# Reading a minibinder interface on NADH dehydrogenase assembly factor 3

The binder covers a surface of strands, loops and a helix, with a largely nonpolar middle and a charged rim. It belongs to NADH dehydrogenase [ubiquinone] 1 alpha subcomplex assembly factor 3 from Rhodobacterales. All structures and binding effects described here are computed predictions, and none is a measurement.

Target sequence: MEINEVSFNGQPPVDSYGPGFFRVSNIIHKGALFLTLKGSIDWTGLDDLAAIIENKDDYDVVFIGMGKEISPLPKAISNRLEKAGVPFEVMNSPSACRTYNVLLSEERRVGLAVLPI

Starting binder, 75 residues: DEEFKEYLDDEEDDKEVFEIFMRMLERLAKKGKFKKLYKKAKKWVKKAMKNGTNYKELFALLIDLLFKFWRKARR

A model of the two together, with the target as the first chain:
């Protein structure tokens, strides 16, 4: 059984969040957050779709959190992700974190790309 | 600079996640021409809830269905 990538090198759940930040593995991440089975990846937000596309093989779906309120993903962005073959779902950031944590606890291959609230 | 902590396992959060799962399943079913499968899943969920199944118990089946769609979408 190959669990060491997730267990040892850390695809962590989101511990908590607040205005402008996320707590992951007891570390405060200010601003946007991108988590995969590789751990936290440097990510400035939706202006950096390359990071999401380059890591698409690390997850069967990535949850995109649009911040405090549900907001539609701009069409240009969704088109680029669809063209690149990236399965994604869009919601507000709290819902994305919650959904990500639930699926991670079920040992599913998920990514999380969230804007702060 | 206090952070907010959220309890992610309470009943209201489970209901919210369940509703998120159902909306995603519906969207994927429309996109992938799997309306029949979605209708069956929706019927099953209604029956299970009528019989007292809670939201967390429904997650396992819904998650299996969702990942079947997501994995197919990659191809």
């Amino acid at each position: 059984m190959e669990i060491n990538e997730v267990s040892f090198n850390g695809q962590p759940p989101v511990d908590s969040y607040g205005p402008g930040f996320f707590r992951v593995s007891n570390i405060i991440h200010k601003g946007a957050l991108f988590l995969t089975l590789k751990g936290s990846i440097d990510w400035t937000g939706l202006d950096d779709l390359a990071a999401i596309i380059e890591n698409k093989d690390d997850y069967d779906v990535v949850f995109i959190g649009m911040g405090k309120e549900i907001s539609p993903l701009p069409k240009a962005i969704s088109n680029r992700l669809e063209k690149a073959g990236v399965p994604f779902e869009v919601m507000n950031s709290p819902s994305a974190c919650r959904t990500y944590n639930v699926l991670l606890s079920e040992e599913r291959r998920v990514g999380l790309a969230v804007l702060p609230i | 600079d206090e952070e907010f902590k959220e309890y992610l396992d309470d009943e209201e959060d489970d209901k919210e996640v369940f509703e998120i799962f159902m909306r995603m399943l519906e969207r994927l079913a429309k996109k992938g021409k799997f309306k029949k499968l979605y209708k069956k899943a929706k019927k099953w969920v209604k029956k299970a809830m009528k019989n007292g199944t809670n939201y967390k118990e429904l997650f396992a089946l819904l998650i299996d269905l969702l990942f079947k769609f997501w994995r197919k979408a990659r191809r």

Binder helices 1 and 3 lie across target V61, F63, M91, V102 and L103, bordered by target D60, E89, R98 and R108. The binder's N-terminal loop reaches target Y17 and P19. Each step is compared with the parent sequence, meaning the best design so far.

## Helix 1 and its neighbours

Step 1. What does M24→I do in binder helix 1?

Result: Predicted binding is about the same. M24 lies against target F63 and E89, whereas the shorter, branched isoleucine reaches only E89. Binder V17 and F21 pick up target T99 while I20 loses target S95, so gains may offset losses. The edit is not kept.

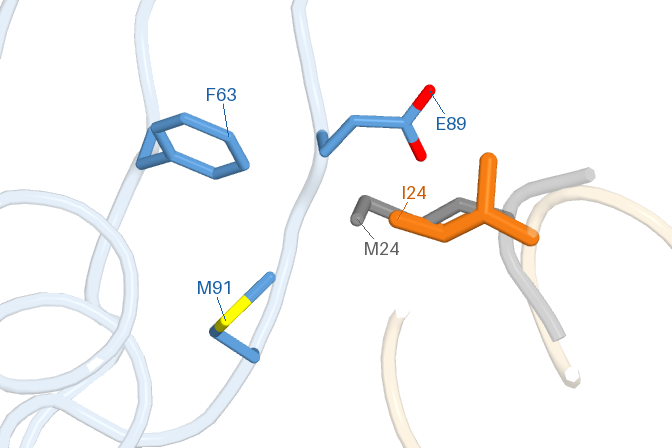
M24→I near target F63, E89 and M91, with the old side chain gray, the new one orange and target residues blue, as in all close-ups. Dashes in these pictures mark polar contacts in a single prediction; some don't hold up in repeat predictions, and the text doesn't count them.

Step 2. How does I20→V + D64→E + R74→Y fare across helices 1 and 3?

Result: The variant is expected to be a weaker binder. V20 keeps target M91 and trades S95 for T99, and E64 preserves the salt bridge to target R108. Y74 still touches target P87 but gives up arginine's salt bridge to target D57 and hydrogen bonds to the backbone of target K56 and Y59. Binder F67 and W70 also lose some packing. The missing charge is a plausible cause, though not an isolated one. The parent sequence stays.

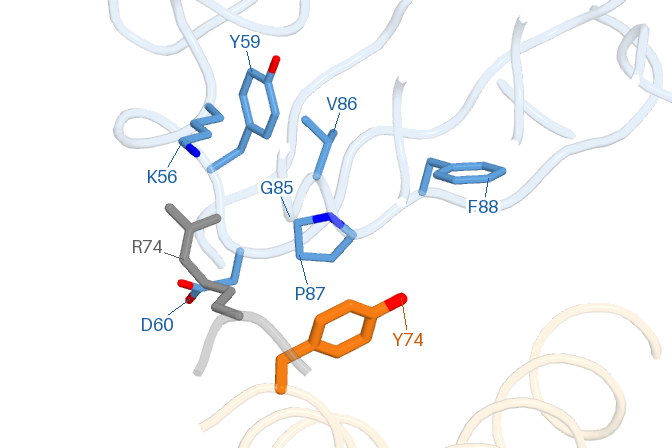
R74→Y beside target K56, Y59, D60 and P87.

Step 3. What follows from E2→M + F21→T + K31→R, in the binder's loop and helix 1?

Result: A weaker binder is expected, and the edits are dropped. Binder F21 rests on target L103, which the small, polar threonine cannot reach. M2 only grazes target P19, and R31 loses lysine's faint touch on target E82. Removing the aromatic ring seems the likeliest cost.

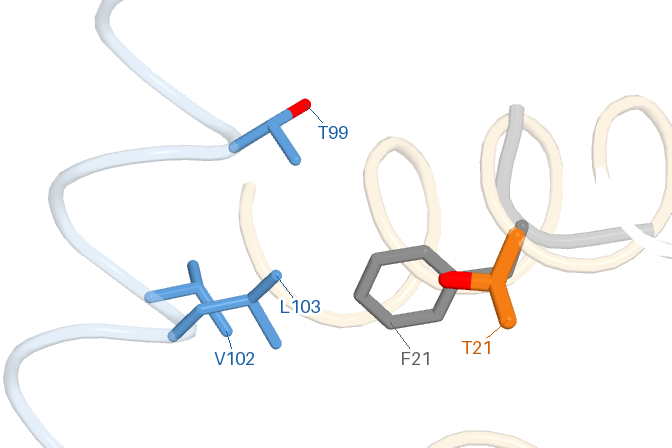
F21→T facing target T99, V102 and L103.

## The helix 3 face

Step 4. What happens with F67→K alone?

Result: This is expected to be a much weaker binder, and it is set aside. Binder F67 nestles among target D60, V61, L103, R108 and V110. With lysine, the complex cannot be modelled with confidence. The edit probably strips out central nonpolar packing and puts a positive charge in a sheltered spot beside target R108.

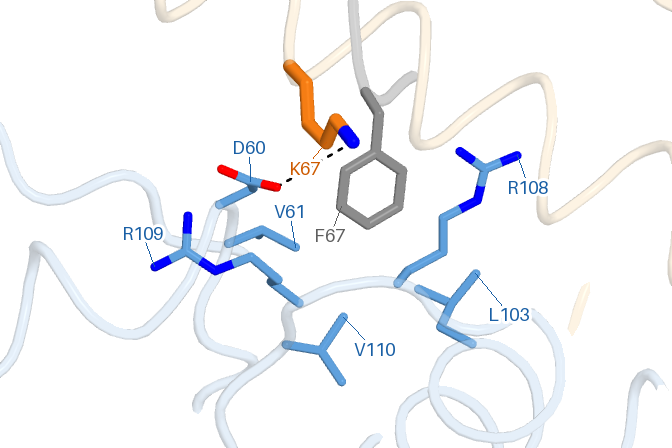
F67→K among target D60, V61, L103, R108 and V110.

Step 5. How does E2→Q + R27→Y + R74→E compare?

Result: Here a much weaker binder is expected, so the parent sequence stands. No reliable binding arrangement emerges, leaving only the old contacts to reason from. Binder E2 has no stable partner, but R27 pairs with target E89 and R74 with target D57. Both salt bridges become impossible, and E74 would bring a negative charge to an acidic rim.

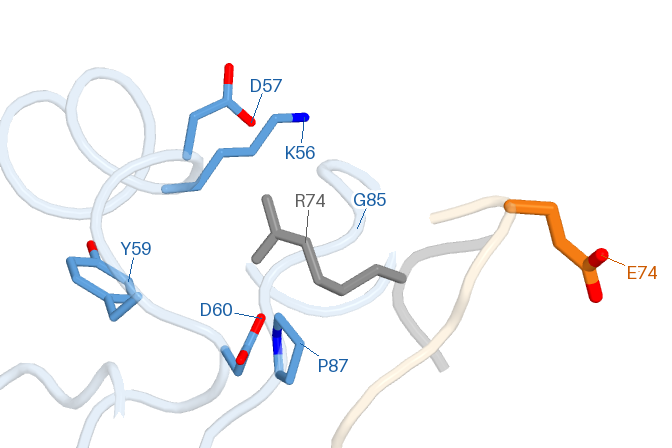
R74→E near target K56, D57, Y59 and D60, with the variant laid onto the earlier design's pose.

Step 6. What comes of D9→Q + W70→N + R74→W?

Result: The design is expected to bind much more weakly and is not kept. Binder W70 spans target V61, F63, P87, E89 and L103 and hydrogen-bonds to E89, while asparagine holds none of these. The binder shifts, with W74 taking over V61, P87 and E89, and loop residue Q9 meeting target C97 and R98. A tryptophan one turn along apparently cannot replace both the original ring and arginine's polar bonds.

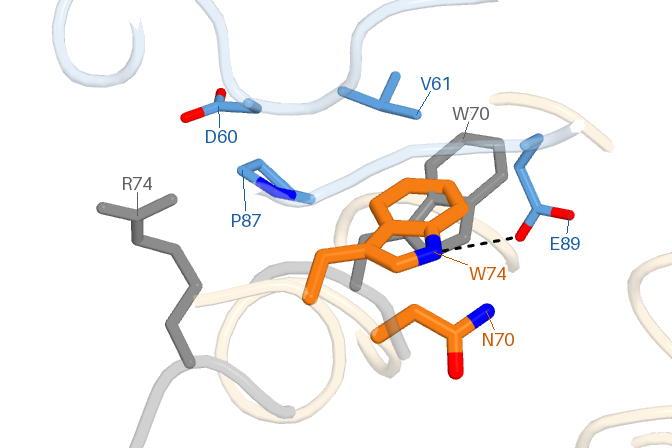
R74→W and W70→N near target D60, V61, P87 and E89, with the old binder laid onto the new pose.

Step 7. Where does R27→W + F59→V + I63→M lead?

Result: It is expected to give a much weaker binder, leaving the parent sequence in place. M63 retains isoleucine's contacts with target L103, E106 and R108. However, W27 loses the salt bridge to target E89, and V59 falls short of target V102, which the phenylalanine covers. Those losses are the more likely explanation, although their shares are unknown.

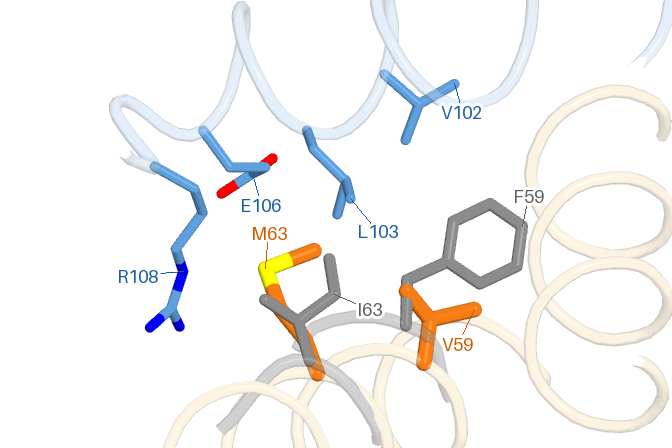
I63→M and F59→V beside target V102, L103, E106 and R108.

## The N-terminal loop and the entry to helix 1

Step 8. What is the effect of D13→S in helix 1?

Result: The variant is expected to be a stronger binder and becomes the parent sequence. Binder D13 leans on target R98 without a salt bridge, and serine merely brushes it. Binder F67 also loses target V110, so the contacts do not explain the gain. One possibility is that a small, neutral residue costs less to shield from water here.

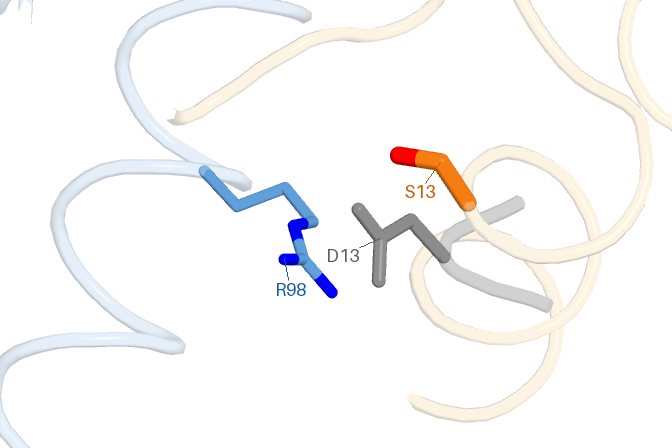
D13→S next to target R98.

Step 9. How does E3→R + E6→H + R74→S perform?

Result: Expect a weaker binder from this set, which is discarded. R3 loses the glutamate's contact with target F21, while H6 stays against target Y17. In helix 3, S74 keeps target P87 but lacks the reach and charge for arginine's salt bridge and hydrogen bonds. Either end of the binder could be responsible.

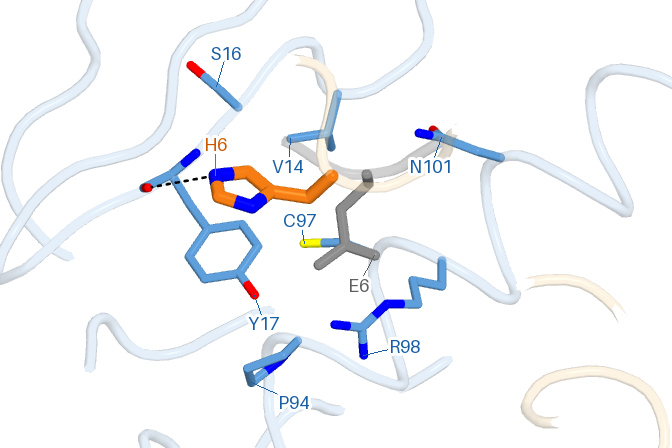
E6→H near target V14, Y17, R98 and N101.

Step 10. Does E6→D make a difference?

Result: Binding is expected to be essentially unchanged. The shorter acid exchanges packing on target Y17 for a hydrogen bond to target N101, apparently an even trade. The parent sequence keeps E6.

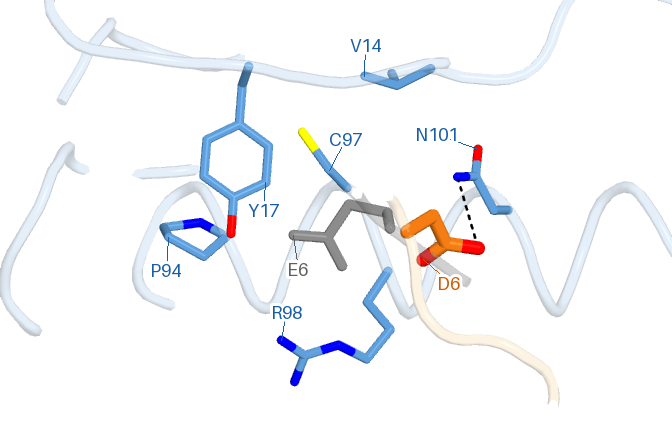
E6→D near target Y17 and N101.

Step 11. What does K5→P bring to the loop?

Result: The prediction is level with the parent sequence, which is retained. Lysine skims target S16, and proline skims D15 and S16. Binder E6 gains a backbone hydrogen bond with target D15, but this brings no clear net benefit.

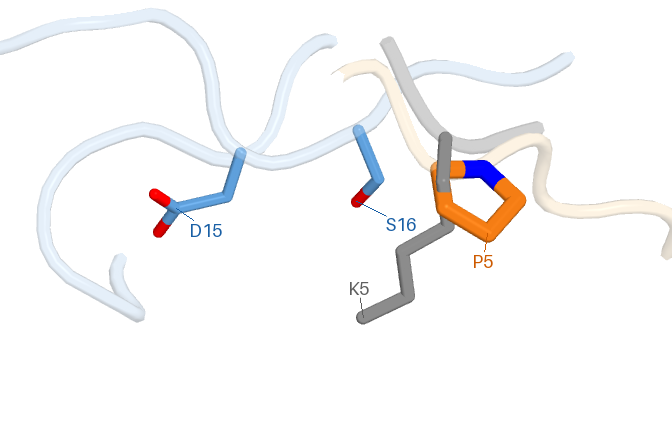
K5→P beside target D15 and S16.

Step 12. And what about E2→W?

Result: No appreciable change in binding is expected, and the edit is not adopted. Binder E2 only just reaches target G18 and P19, and tryptophan finds no lasting partner. A large ring presumably adds little without a surface to rest on.

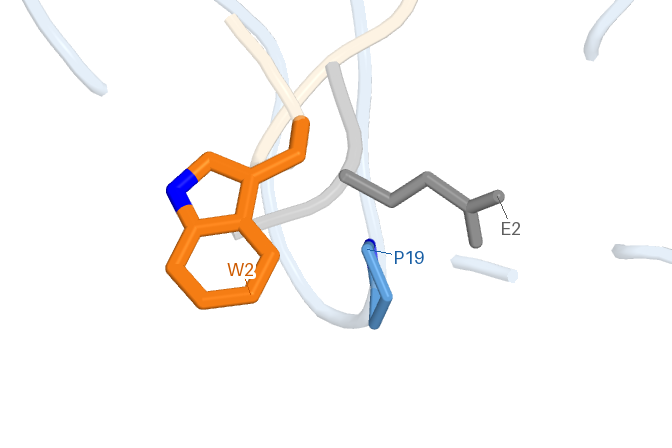
E2→W near target P19.

## The two ends of the interface

Step 13. What does F4→A + R27→Q + A73→H change?

Result: This combination is expected to be a weaker binder and goes no further. Binder F4 packs against target Y17 and I117, whereas alanine scarcely reaches Y17. Neutral Q27 loses the salt bridge to target E89. H73 makes no stable contact, and binder W70 loses target P87. Binder R74 gains a salt bridge to target D60 but also nears the like-charged target R109. Several losses probably add up.

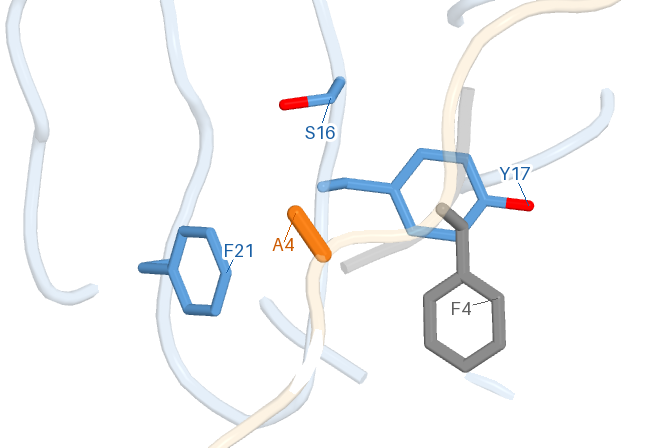
F4→A near target S16, Y17 and F21, with the old binder laid onto the new pose.

Step 14. How does E2→N + E6→A + R74→K turn out?

Result: A stronger binder is expected, and all three edits join S13 in the parent sequence. N2 settles onto target P19. A6 packs against target V14 and Y17, and its backbone hydrogen-bonds to target N101 and the backbone of D15, suggesting that a small side chain lets the loop lie closer. K74 keeps the bonds to the backbone of target K56 and Y59, and its salt bridge goes to target D60 instead of D57. The predicted gain comes despite K74 sitting near target R109 and binder V17 losing target R98 and V102. No single edit can take the credit.

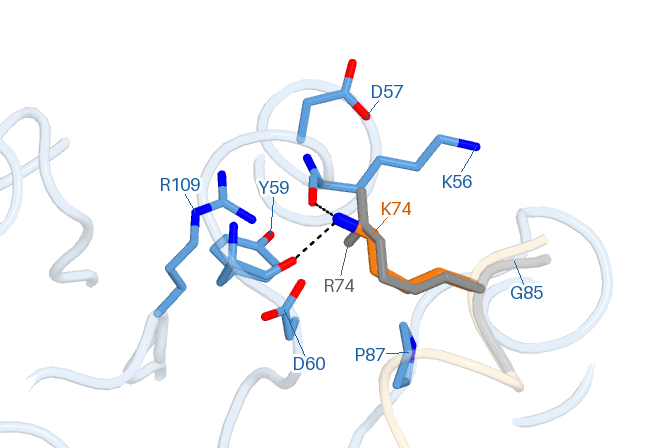
R74→K among target K56, D57, Y59, D60, P87 and R109.

Step 15. What happens to the design with F4→V + K5→S + D9→K?

Result: It is expected to be a much weaker binder, so the parent sequence holds. Binder F4 both packs on target Y17 and I117 and forms a backbone hydrogen bond with Y17. V4 makes only glancing contacts, and S5 takes over that bond as the loop slips along the target strand. Binder N2 loses target P19, and binder E3 loses target S16. Position 9 has no steady partner before or after, though the charge reversal could act at a distance.

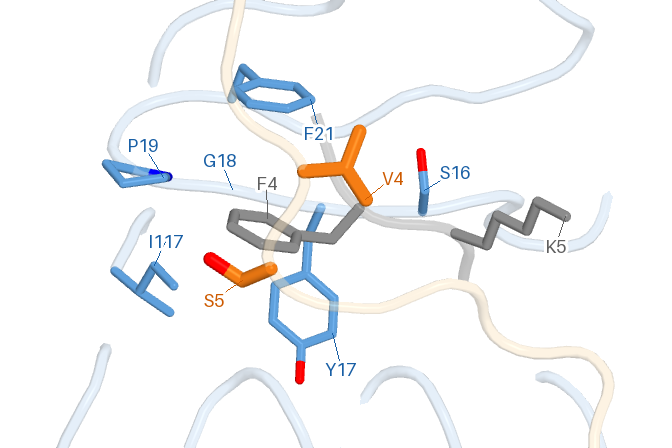
F4→V and K5→S along target S16, Y17, P19 and I117, with the old binder laid onto the new pose.

Step 16. How does F4→V + K5→S + E16→D fare?

Result: This variant is expected to be a weaker binder and is not kept. The loop slips in the same way. In helix 1, E16 hydrogen-bonds to target S95 and forms a salt bridge with target R98, and the shorter aspartate reaches neither. The shared loop edits are a likely cost in both steps, but the contacts do not explain why the predicted loss is larger with D9→K.

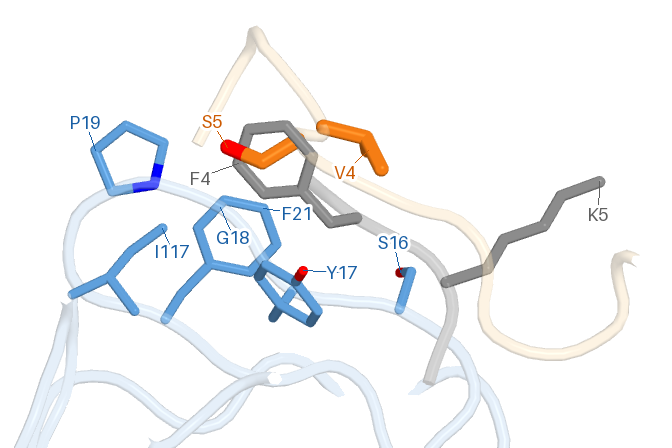
F4→V and K5→S near target S16, Y17, F21 and I117, with the old binder laid onto the new pose.

## The whole interface

The best design carries E2→N + E6→A + D13→S + R74→K. Its interface is modelled with confidence, and it is expected to be a much stronger binder than the starting design.

Final binder: DNEFKAYLDDEESDKEVFEIFMRMLERLAKKGKFKKLYKKAKKWVKKAMKNGTNYKELFALLIDLLFKFWRKAKR

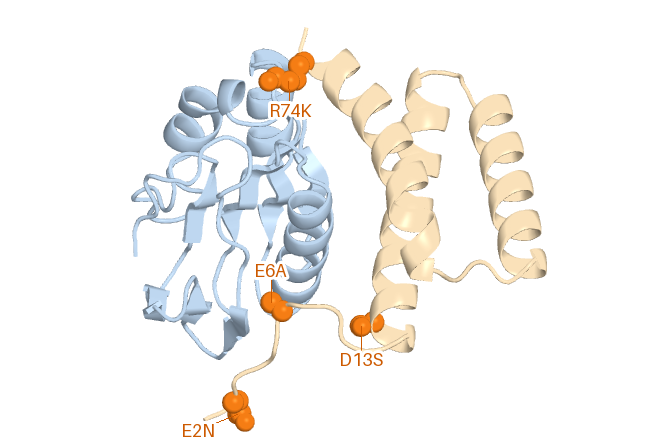
The final complex, with the target pale blue, the binder pale orange and side chains that differ from the start as orange spheres.

The predictions favor large aromatic side chains over the target's nonpolar middle. Binder F67, against target V61 and L103, has the most direct evidence. Support for binder W70, F21 and F59 comes from combined edits. Binder position 24 accepts either methionine or isoleucine.

At the rim, they favor matched charges with enough reach: binder R27 for target E89, lysine or arginine at 74 for the acidic loop around target D60, and E16 for target R98. Binder D64 and R71 pair with target R108 and D60, though their importance is not tested separately. Serine is preferred to aspartate at binder position 13.

In the loop, they favor keeping F4 against target Y17 and I117, with N2 and A6 supported as part of a set. Bulk at position 2 brings no predicted benefit. The edits to avoid are a positive charge at 67, smaller replacements for the interface aromatics, and loss of the positive charge at 27 or 74.